# Interface mutations in a minibinder against mimivirus protein L905

The site on the Fe2OG dioxygenase domain of uncharacterized protein L905, from Acanthamoeba polyphaga mimivirus, poses a mixed chemical problem. Nonpolar side chains lie among lysines, carboxylates and exposed backbone, so a binder must cover greasy surface while compensating polar groups for the water they lose.

Target sequence: KPDQIIVNEYKPGEGLKPHFDRKDYYQNVIIGLSLGSGTIMEFYKNKPIPEKKKIYIPPRSLYIIKDDARYIWKHGIPPRKYDEINGKKIPRETRISITFRNVI

Starting 77-residue minibinder: PERKELEAKDLEEAARIIGDIAKENFDKFGSNQVLFVSAEDVKEGGKDYIIVTAILYNLDSNDPDDDIVIIYRIKIN

Modelled complex:
Amino acid sequence: KPDQIIVNEYKPGEGLKPHFDRKDYYQNVIIGLSLGSGTIMEFYKNKPIPEKKKIYIPPRSLYIIKDDARYIWKHGIPPRKYDEINGKKIPRETRISITFRNVI
Amino acid sequence: PERKELEAKDLEEAARIIGDIAKENFDKFGSNQVLFVSAEDVKEGGKDYIIVTAILYNLDSNDPDDDIVIIYRIKIN
Repeated sequence: KPDQIIVNEYKPGEGLKPHFDRKDYYQNVIIGLSLGSGTIMEFYKNKPIPEKKKIYIPPRSLYIIKDDARYIWKHGIPPRKYDEINGKKIPRETRISITFRNVI
Repeated sequence: PERKELEAKDLEEAARIIGDIAKENFDKFGSNQVLFVSAEDVKEGGKDYIIVTAILYNLDSNDPDDDIVIIYRIKIN
């Protein structure tokens, strides 16, 4: 079903700047598979007021972004060596991200 | 969290069920939500299970009660 698969490796301290996946190049739905380390993905919206949502992505998880989460909210991964989950500091390790997309 | 019990005869069928879970939740989730599906192998009482957690995160709220959590327990026979 997907016609493009991208594999990325993230080491502790590496991140991804907030962005939109290209609207004119990829179809609505973006699917990610996260392996290895957990991480935090942040979603950002500036209007009508600035808002940010932090979502923990555990290892061996699939995430799906569409519609407003894809087109209204930017998403990114803060470049940190640790994440704080429910008051606990969890060190990041190597993460493998597999992204599945359909080219328009 | 909503809880559901399922069975699979082998890992191939379990993989198909997990795909169906993702598709069903994909068809349900709204425009300001993010769908997460995770799976974990668990052994209880000598039997194999896969625990699938589907979470619909609500981007418009920081209240965890506004996120929808569904837990599927798949028994491997």

All structures and changes in binding described here are predictions, not measurements. In the starting design, the binder's second strand pairs with the backbone of target L62 and I64, while neighboring binder loops reach the surrounding surface. Each mutant is compared with the baseline, the best design up to that point. Target residues are identified as such; all others belong to the binder.

## K4Y

Under K4Y, predicted affinity for the target holds steady. Position 4 lies in the first strand, where neither lysine nor tyrosine makes lasting contact with the target. The starting design remains the baseline.

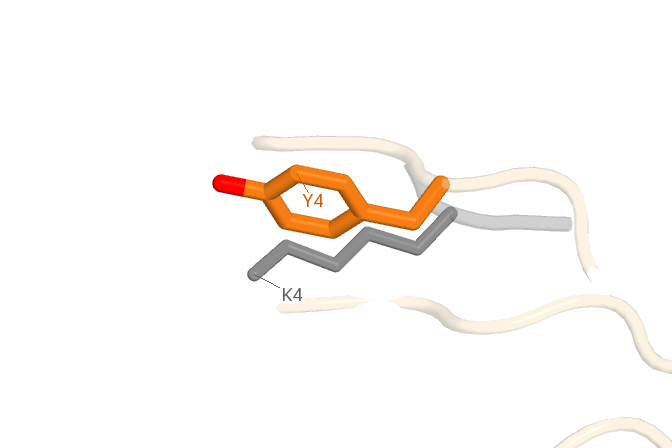
K4Y, with the old side chain in gray and the new in orange; target residues, blue in close-ups, are too distant to appear here. Dashes in these pictures mark polar contacts in a single prediction; a bond that most other predictions lack is treated as absent in the text.

## L35R

The L35R mutant's modelled affinity is lower than that of the baseline. L35, in the second strand, rests against target I64 and shares backbone hydrogen bonding with it. The arginine mutant cannot be placed reliably on the target, so its contacts are unknown, but a charge is plausibly costly beside this nonpolar side chain. L35 is retained.

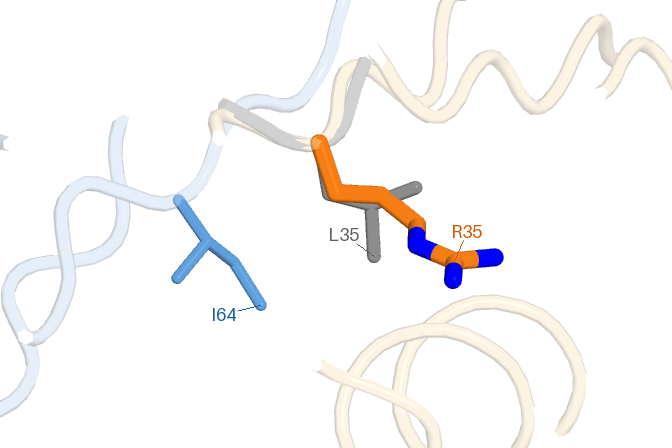
L35R beside target I64.

## N62L

With N62L, computed binding stays about level with the baseline. Both asparagine and leucine only graze target K53 from this loop position, which suggests that the added hydrocarbon finds little to cover. The mutation is not kept.

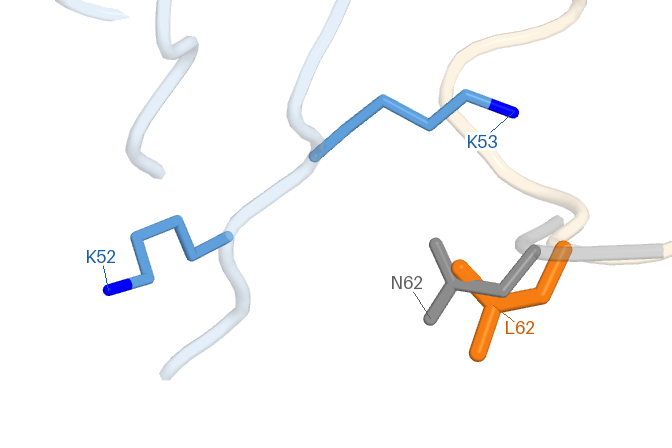
N62L with target K52 and K53.

## L59R

Set against the baseline, the L59R mutant is predicted to bind more weakly. Loop residue L59 nestles among target F43, K53, A69 and W73. The mutant's binding geometry is uncertain, but this largely nonpolar patch probably offers too little compensation for dehydrating a guanidinium group. Leucine stays.

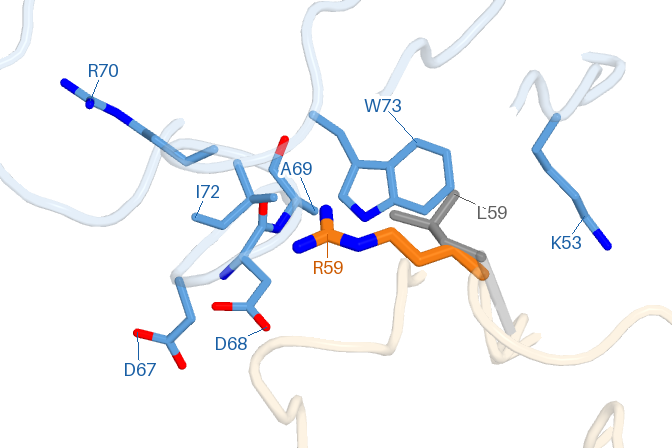
L59R, superimposed on the baseline pose, with target residues including K53, D68, A69 and W73.

## F29L

Under F29L, predicted affinity rises sharply. In the loop before the second strand, F29 lies against target I64 and K66 and hydrogen-bonds through its backbone to the latter. Leucine keeps both interactions with target K66 but gives up target I64.

Elsewhere, the A39 backbone gains a hydrogen bond to target R60, Y57 meets target K53, and N62 bonds to the backbone of target K52. The smaller side chain may let the binder settle more closely along the whole site. F29L enters the baseline.

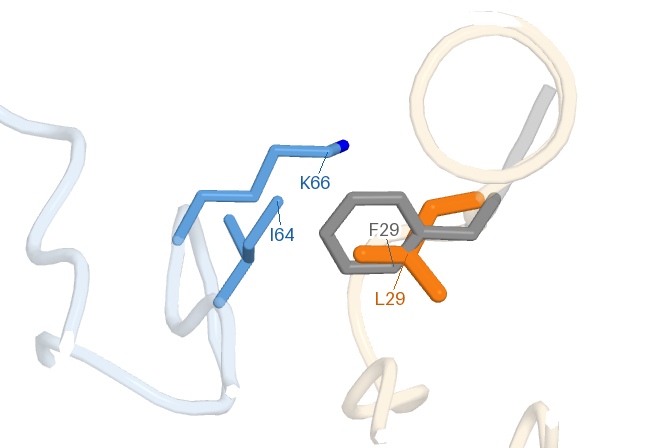
F29L with target I64 and K66.

## V37S

The V37S mutant's computed affinity is lower than the baseline's. Either residue pairs the second strand with the backbone of target L62. L29 gains contact with target I64 and F36 with target F43, while N32 leaves target D68. These shifts do not clearly explain the decline, although serine's weaker preference for strands may contribute. Valine is retained.

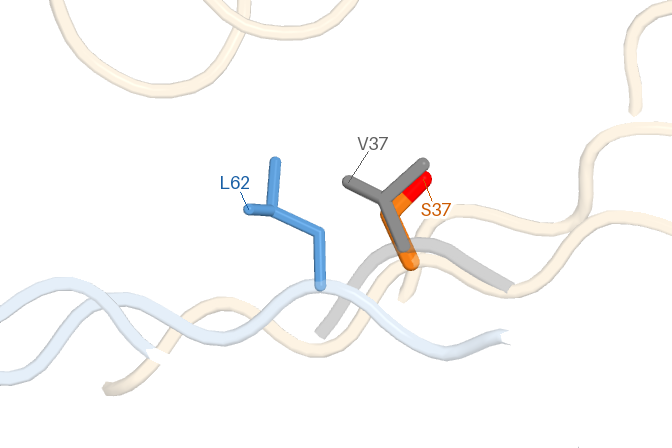
V37S beside target L62.

## D60Y

With D60Y, modelled binding improves over the baseline. Loop residue D60 forms a salt bridge with target K45 but also sits near the like charge of target E51. Tyrosine instead lies against target K45, D68 and W73 and hydrogen-bonds to the latter two.

V34 also gains contact with target I65 and A69, and L59 with target D68. S31 and N32 cease to lean on target D68, and S31 loses its backbone bond to target A69. Relief of repulsion and a ring with a polar tip plausibly outweigh the lost interactions. The baseline becomes F29L+D60Y.

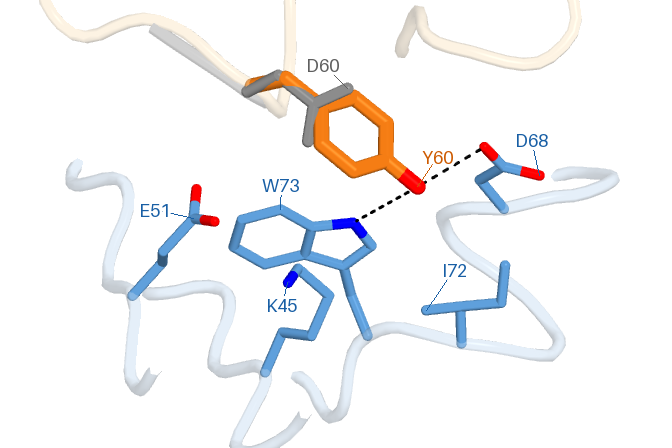
D60Y among target K45, E51, D68, I72 and W73.

## S38A+Y60W

Relative to the baseline, the S38A+Y60W mutant is expected to bind less tightly. In the second strand, alanine preserves serine's contact with target S61. Tryptophan keeps tyrosine's neighbors and reaches target I72 as well, but it hydrogen-bonds only to target D68.

N62 gains a hydrogen bond to target K53 as the N58 backbone loses one, and V34 parts from target I65 and A69. The larger ring may displace the loop, though the effects of the two mutations cannot be separated. Neither is kept.

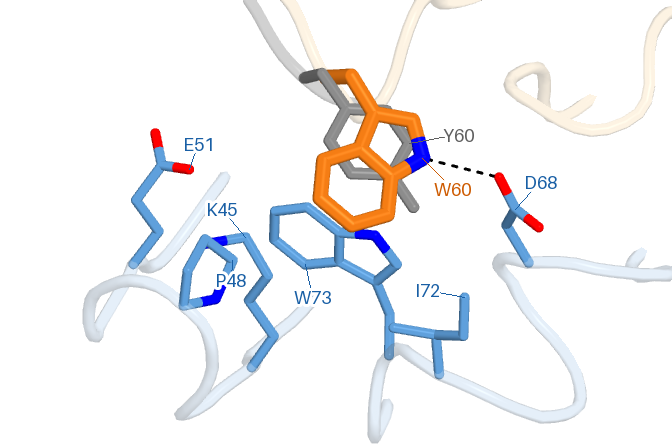
Y60W with target residues including K45, D68, I72 and W73.

## L29Y

Under L29Y, predicted affinity goes down. Leucine engages target K66, whereas tyrosine touches both target I64 and K66 and hydrogen-bonds to their backbone. Farther away, V34 loses target I65, and N62 loses its bond to target K52. As with phenylalanine, an aromatic ring here may gain local contact at the expense of the overall fit. L29 stays.

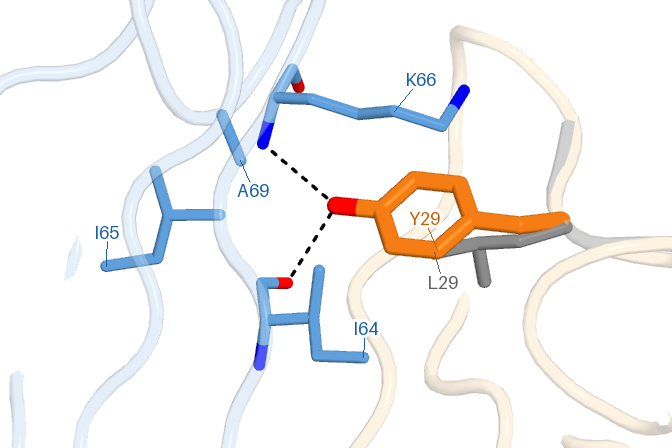
L29Y with target I64, I65, K66 and A69.

## L59E

The L59E mutant's modelled affinity is far below the baseline's. L59 now contacts target F43, D68, A69 and W73, and no dependable arrangement emerges for the glutamate mutant. Together with L59R, this suggests that the patch disfavors charge of either sign, with target D68 perhaps also repelling a carboxylate. The baseline is unchanged.

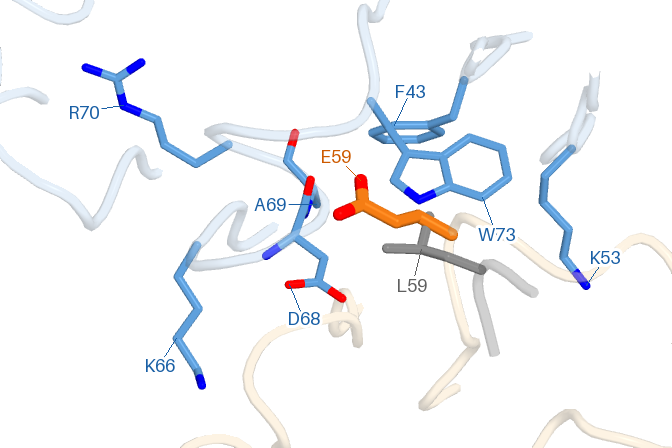
L59E, superimposed on the baseline pose, with target residues including F43, D68, A69 and W73.

## D67Y

With D67Y, computed binding deteriorates greatly. Binder D67 reaches from a loop to form a salt bridge with target K53, whereas tyrosine finds no persistent partner. Y57 also loses target K53, and V34 loses target I65 and A69. The carboxylate may both balance the lysine's charge and hold it in place for other contacts. Aspartate is retained.

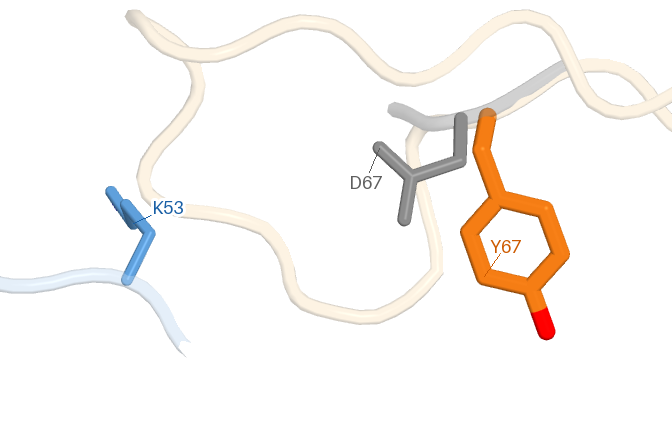
D67Y near target K53.

## A22Y+L29Q

Compared with the baseline, the A22Y+L29Q mutant is predicted to bind much more weakly. In the first helix, tyrosine turns alanine's glancing contact with target L62 into a fuller one. Glutamine keeps the interactions with target K66, and it also touches target I64 and bonds to that residue's backbone.

Meanwhile, F26 loses target K66, and V34 loses target I65 and A69. Bulk in the helix, polarity in the loop, or both could be responsible. Neither mutation is carried forward.

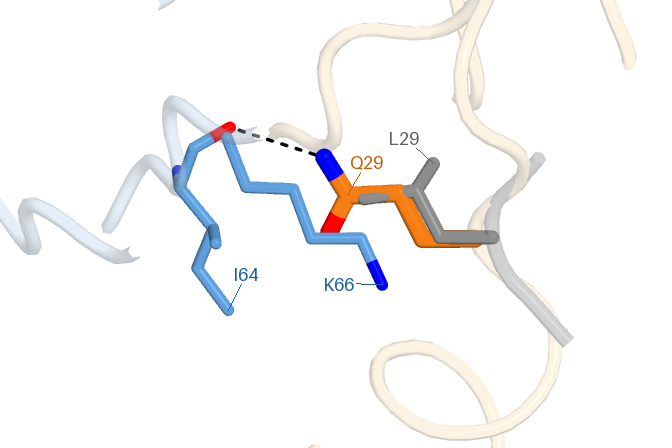
L29Q with target I64 and K66.

## Y60L+D65K

Under Y60L+D65K, expected affinity falls. Leucine only brushes target K45, E51 and W73 and cannot supply tyrosine's hydrogen bonds. Loop position 65 has no stable target contact with either side chain.

S31 and N32 re-engage target D68, and S31 regains its backbone bond to target A69, but V34 loses target I65 and A69, and L59 loses target D68. Removal of tyrosine is the likelier cause, although the charge reversal may also matter. The baseline stands.

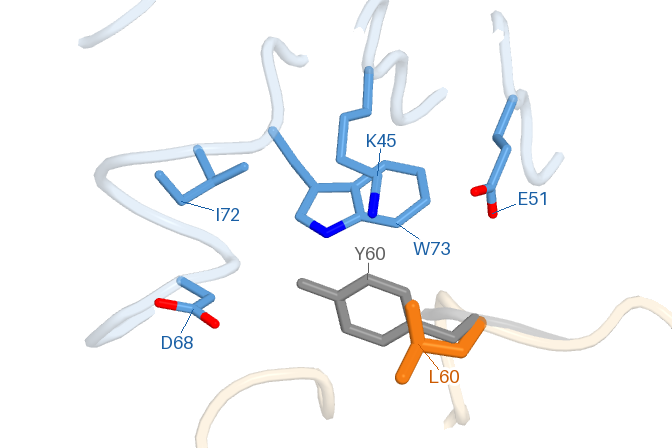
Y60L among target K45, E51, D68, I72 and W73.

## L59M

The L59M mutant's predicted affinity is about the same as the baseline's. Methionine still covers target F43, A69 and W73, though not target D68. V34 loses target F43, and N62 loses its bond to target K52. Preserving nonpolar cover of the patch appears sufficient to maintain the interface, and the baseline keeps leucine.

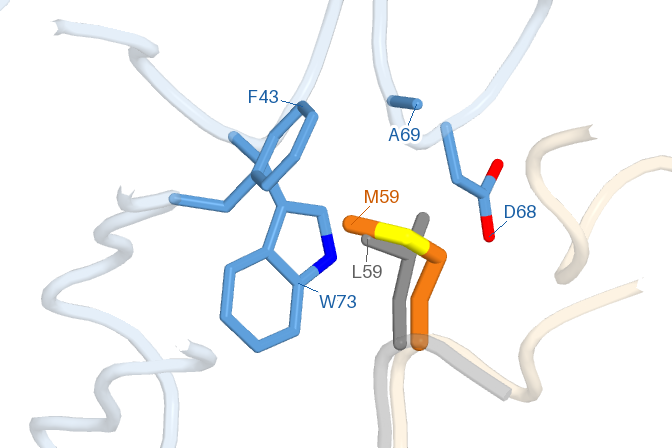
L59M with target F43, D68, A69 and W73.

## F36V+L59I

With F36V+L59I, modelled binding improves over the baseline. In the second strand, F36 presses against target F43, I55, I57 and Y63, while valine only skims target I55 to P58 and target S61 to Y63. Isoleucine at position 59 retains target F43, A69 and W73 and exchanges target D68 for target K53.

L29 gains target I64, and V34 shifts from target F43, I65 and A69 to target I55. A smaller, strand-favoring residue may ease the fit, or isoleucine may suit its patch better, but neither mutation is tested alone. Both enter the baseline.

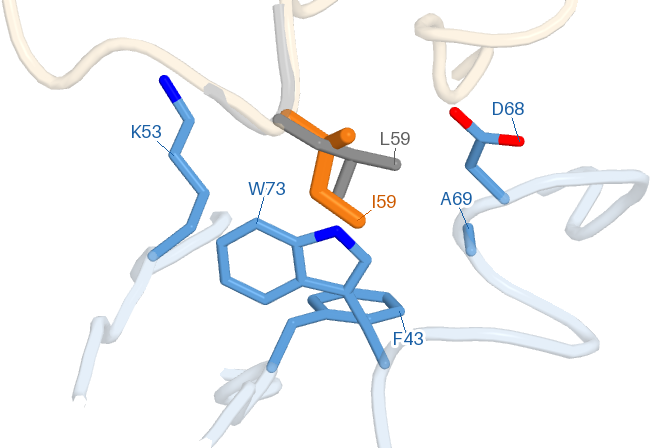
L59I with target F43, K53, D68, A69 and W73.

## L11R+Y60L

Against this baseline, the L11R+Y60L mutant is computed to bind more weakly. Position 11, in the first helix, makes no sustained target contact before or after. Y60 lies against target K45, D68 and W73 and hydrogen-bonds to the aspartate, whereas leucine scarcely reaches target E51 and W73.

N32 gains target D68 and V34 gains target F43, while L29 loses target I64. A second decline involving Y60L points toward the missing tyrosine, although L11R could also disturb the binder's fold. Neither mutation is kept.

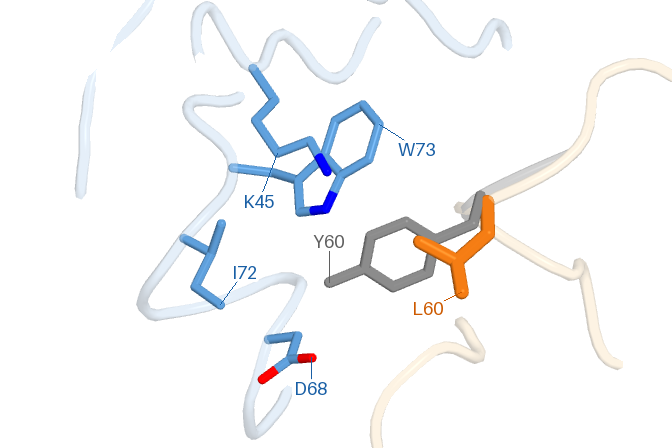
Y60L with target K45, D68, I72 and W73.

## F29L+F36V+L59I+D60Y

The best design overall carries F29L+F36V+L59I+D60Y. It is predicted to bind far better than the starting design, and its interface is modelled with confidence.

Final sequence: PERKELEAKDLEEAARIIGDIAKENFDKLGSNQVLVVSAEDVKEGGKDYIIVTAILYNIYSNDPDDDIVIIYRIKIN

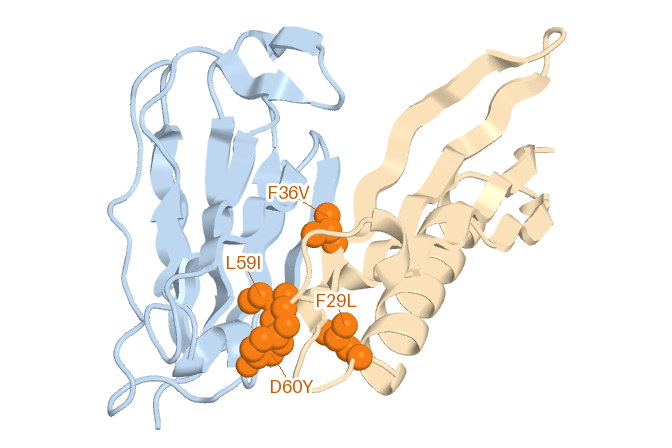
The final complex, with the target in pale blue, the binder in pale orange and side chains that differ from the start as orange spheres.

The predictions favor a binder strand that pairs through L35, V37 and A39 with the backbone of target I64, L62 and R60. Leucine is preferred to arginine at position 35, and valine to serine at position 37. Alongside, F26 and L29 cover target I64 and K66, and position 29 fares better with leucine than with either aromatic residue tried.

In the loop after the third strand, the predictions favor a nonpolar residue at position 59 against target F43, A69 and W73. Leucine and methionine perform alike, and isoleucine is favored in combination with V36. Position 60 is best served by tyrosine, which spans target K45 and W73 and hydrogen-bonds to target D68, while binder position 67 favors an aspartate paired with target K53. The modelled features to avoid are charge of either sign at position 59, aromatic bulk at position 29, and loss of the salt bridge to target K53.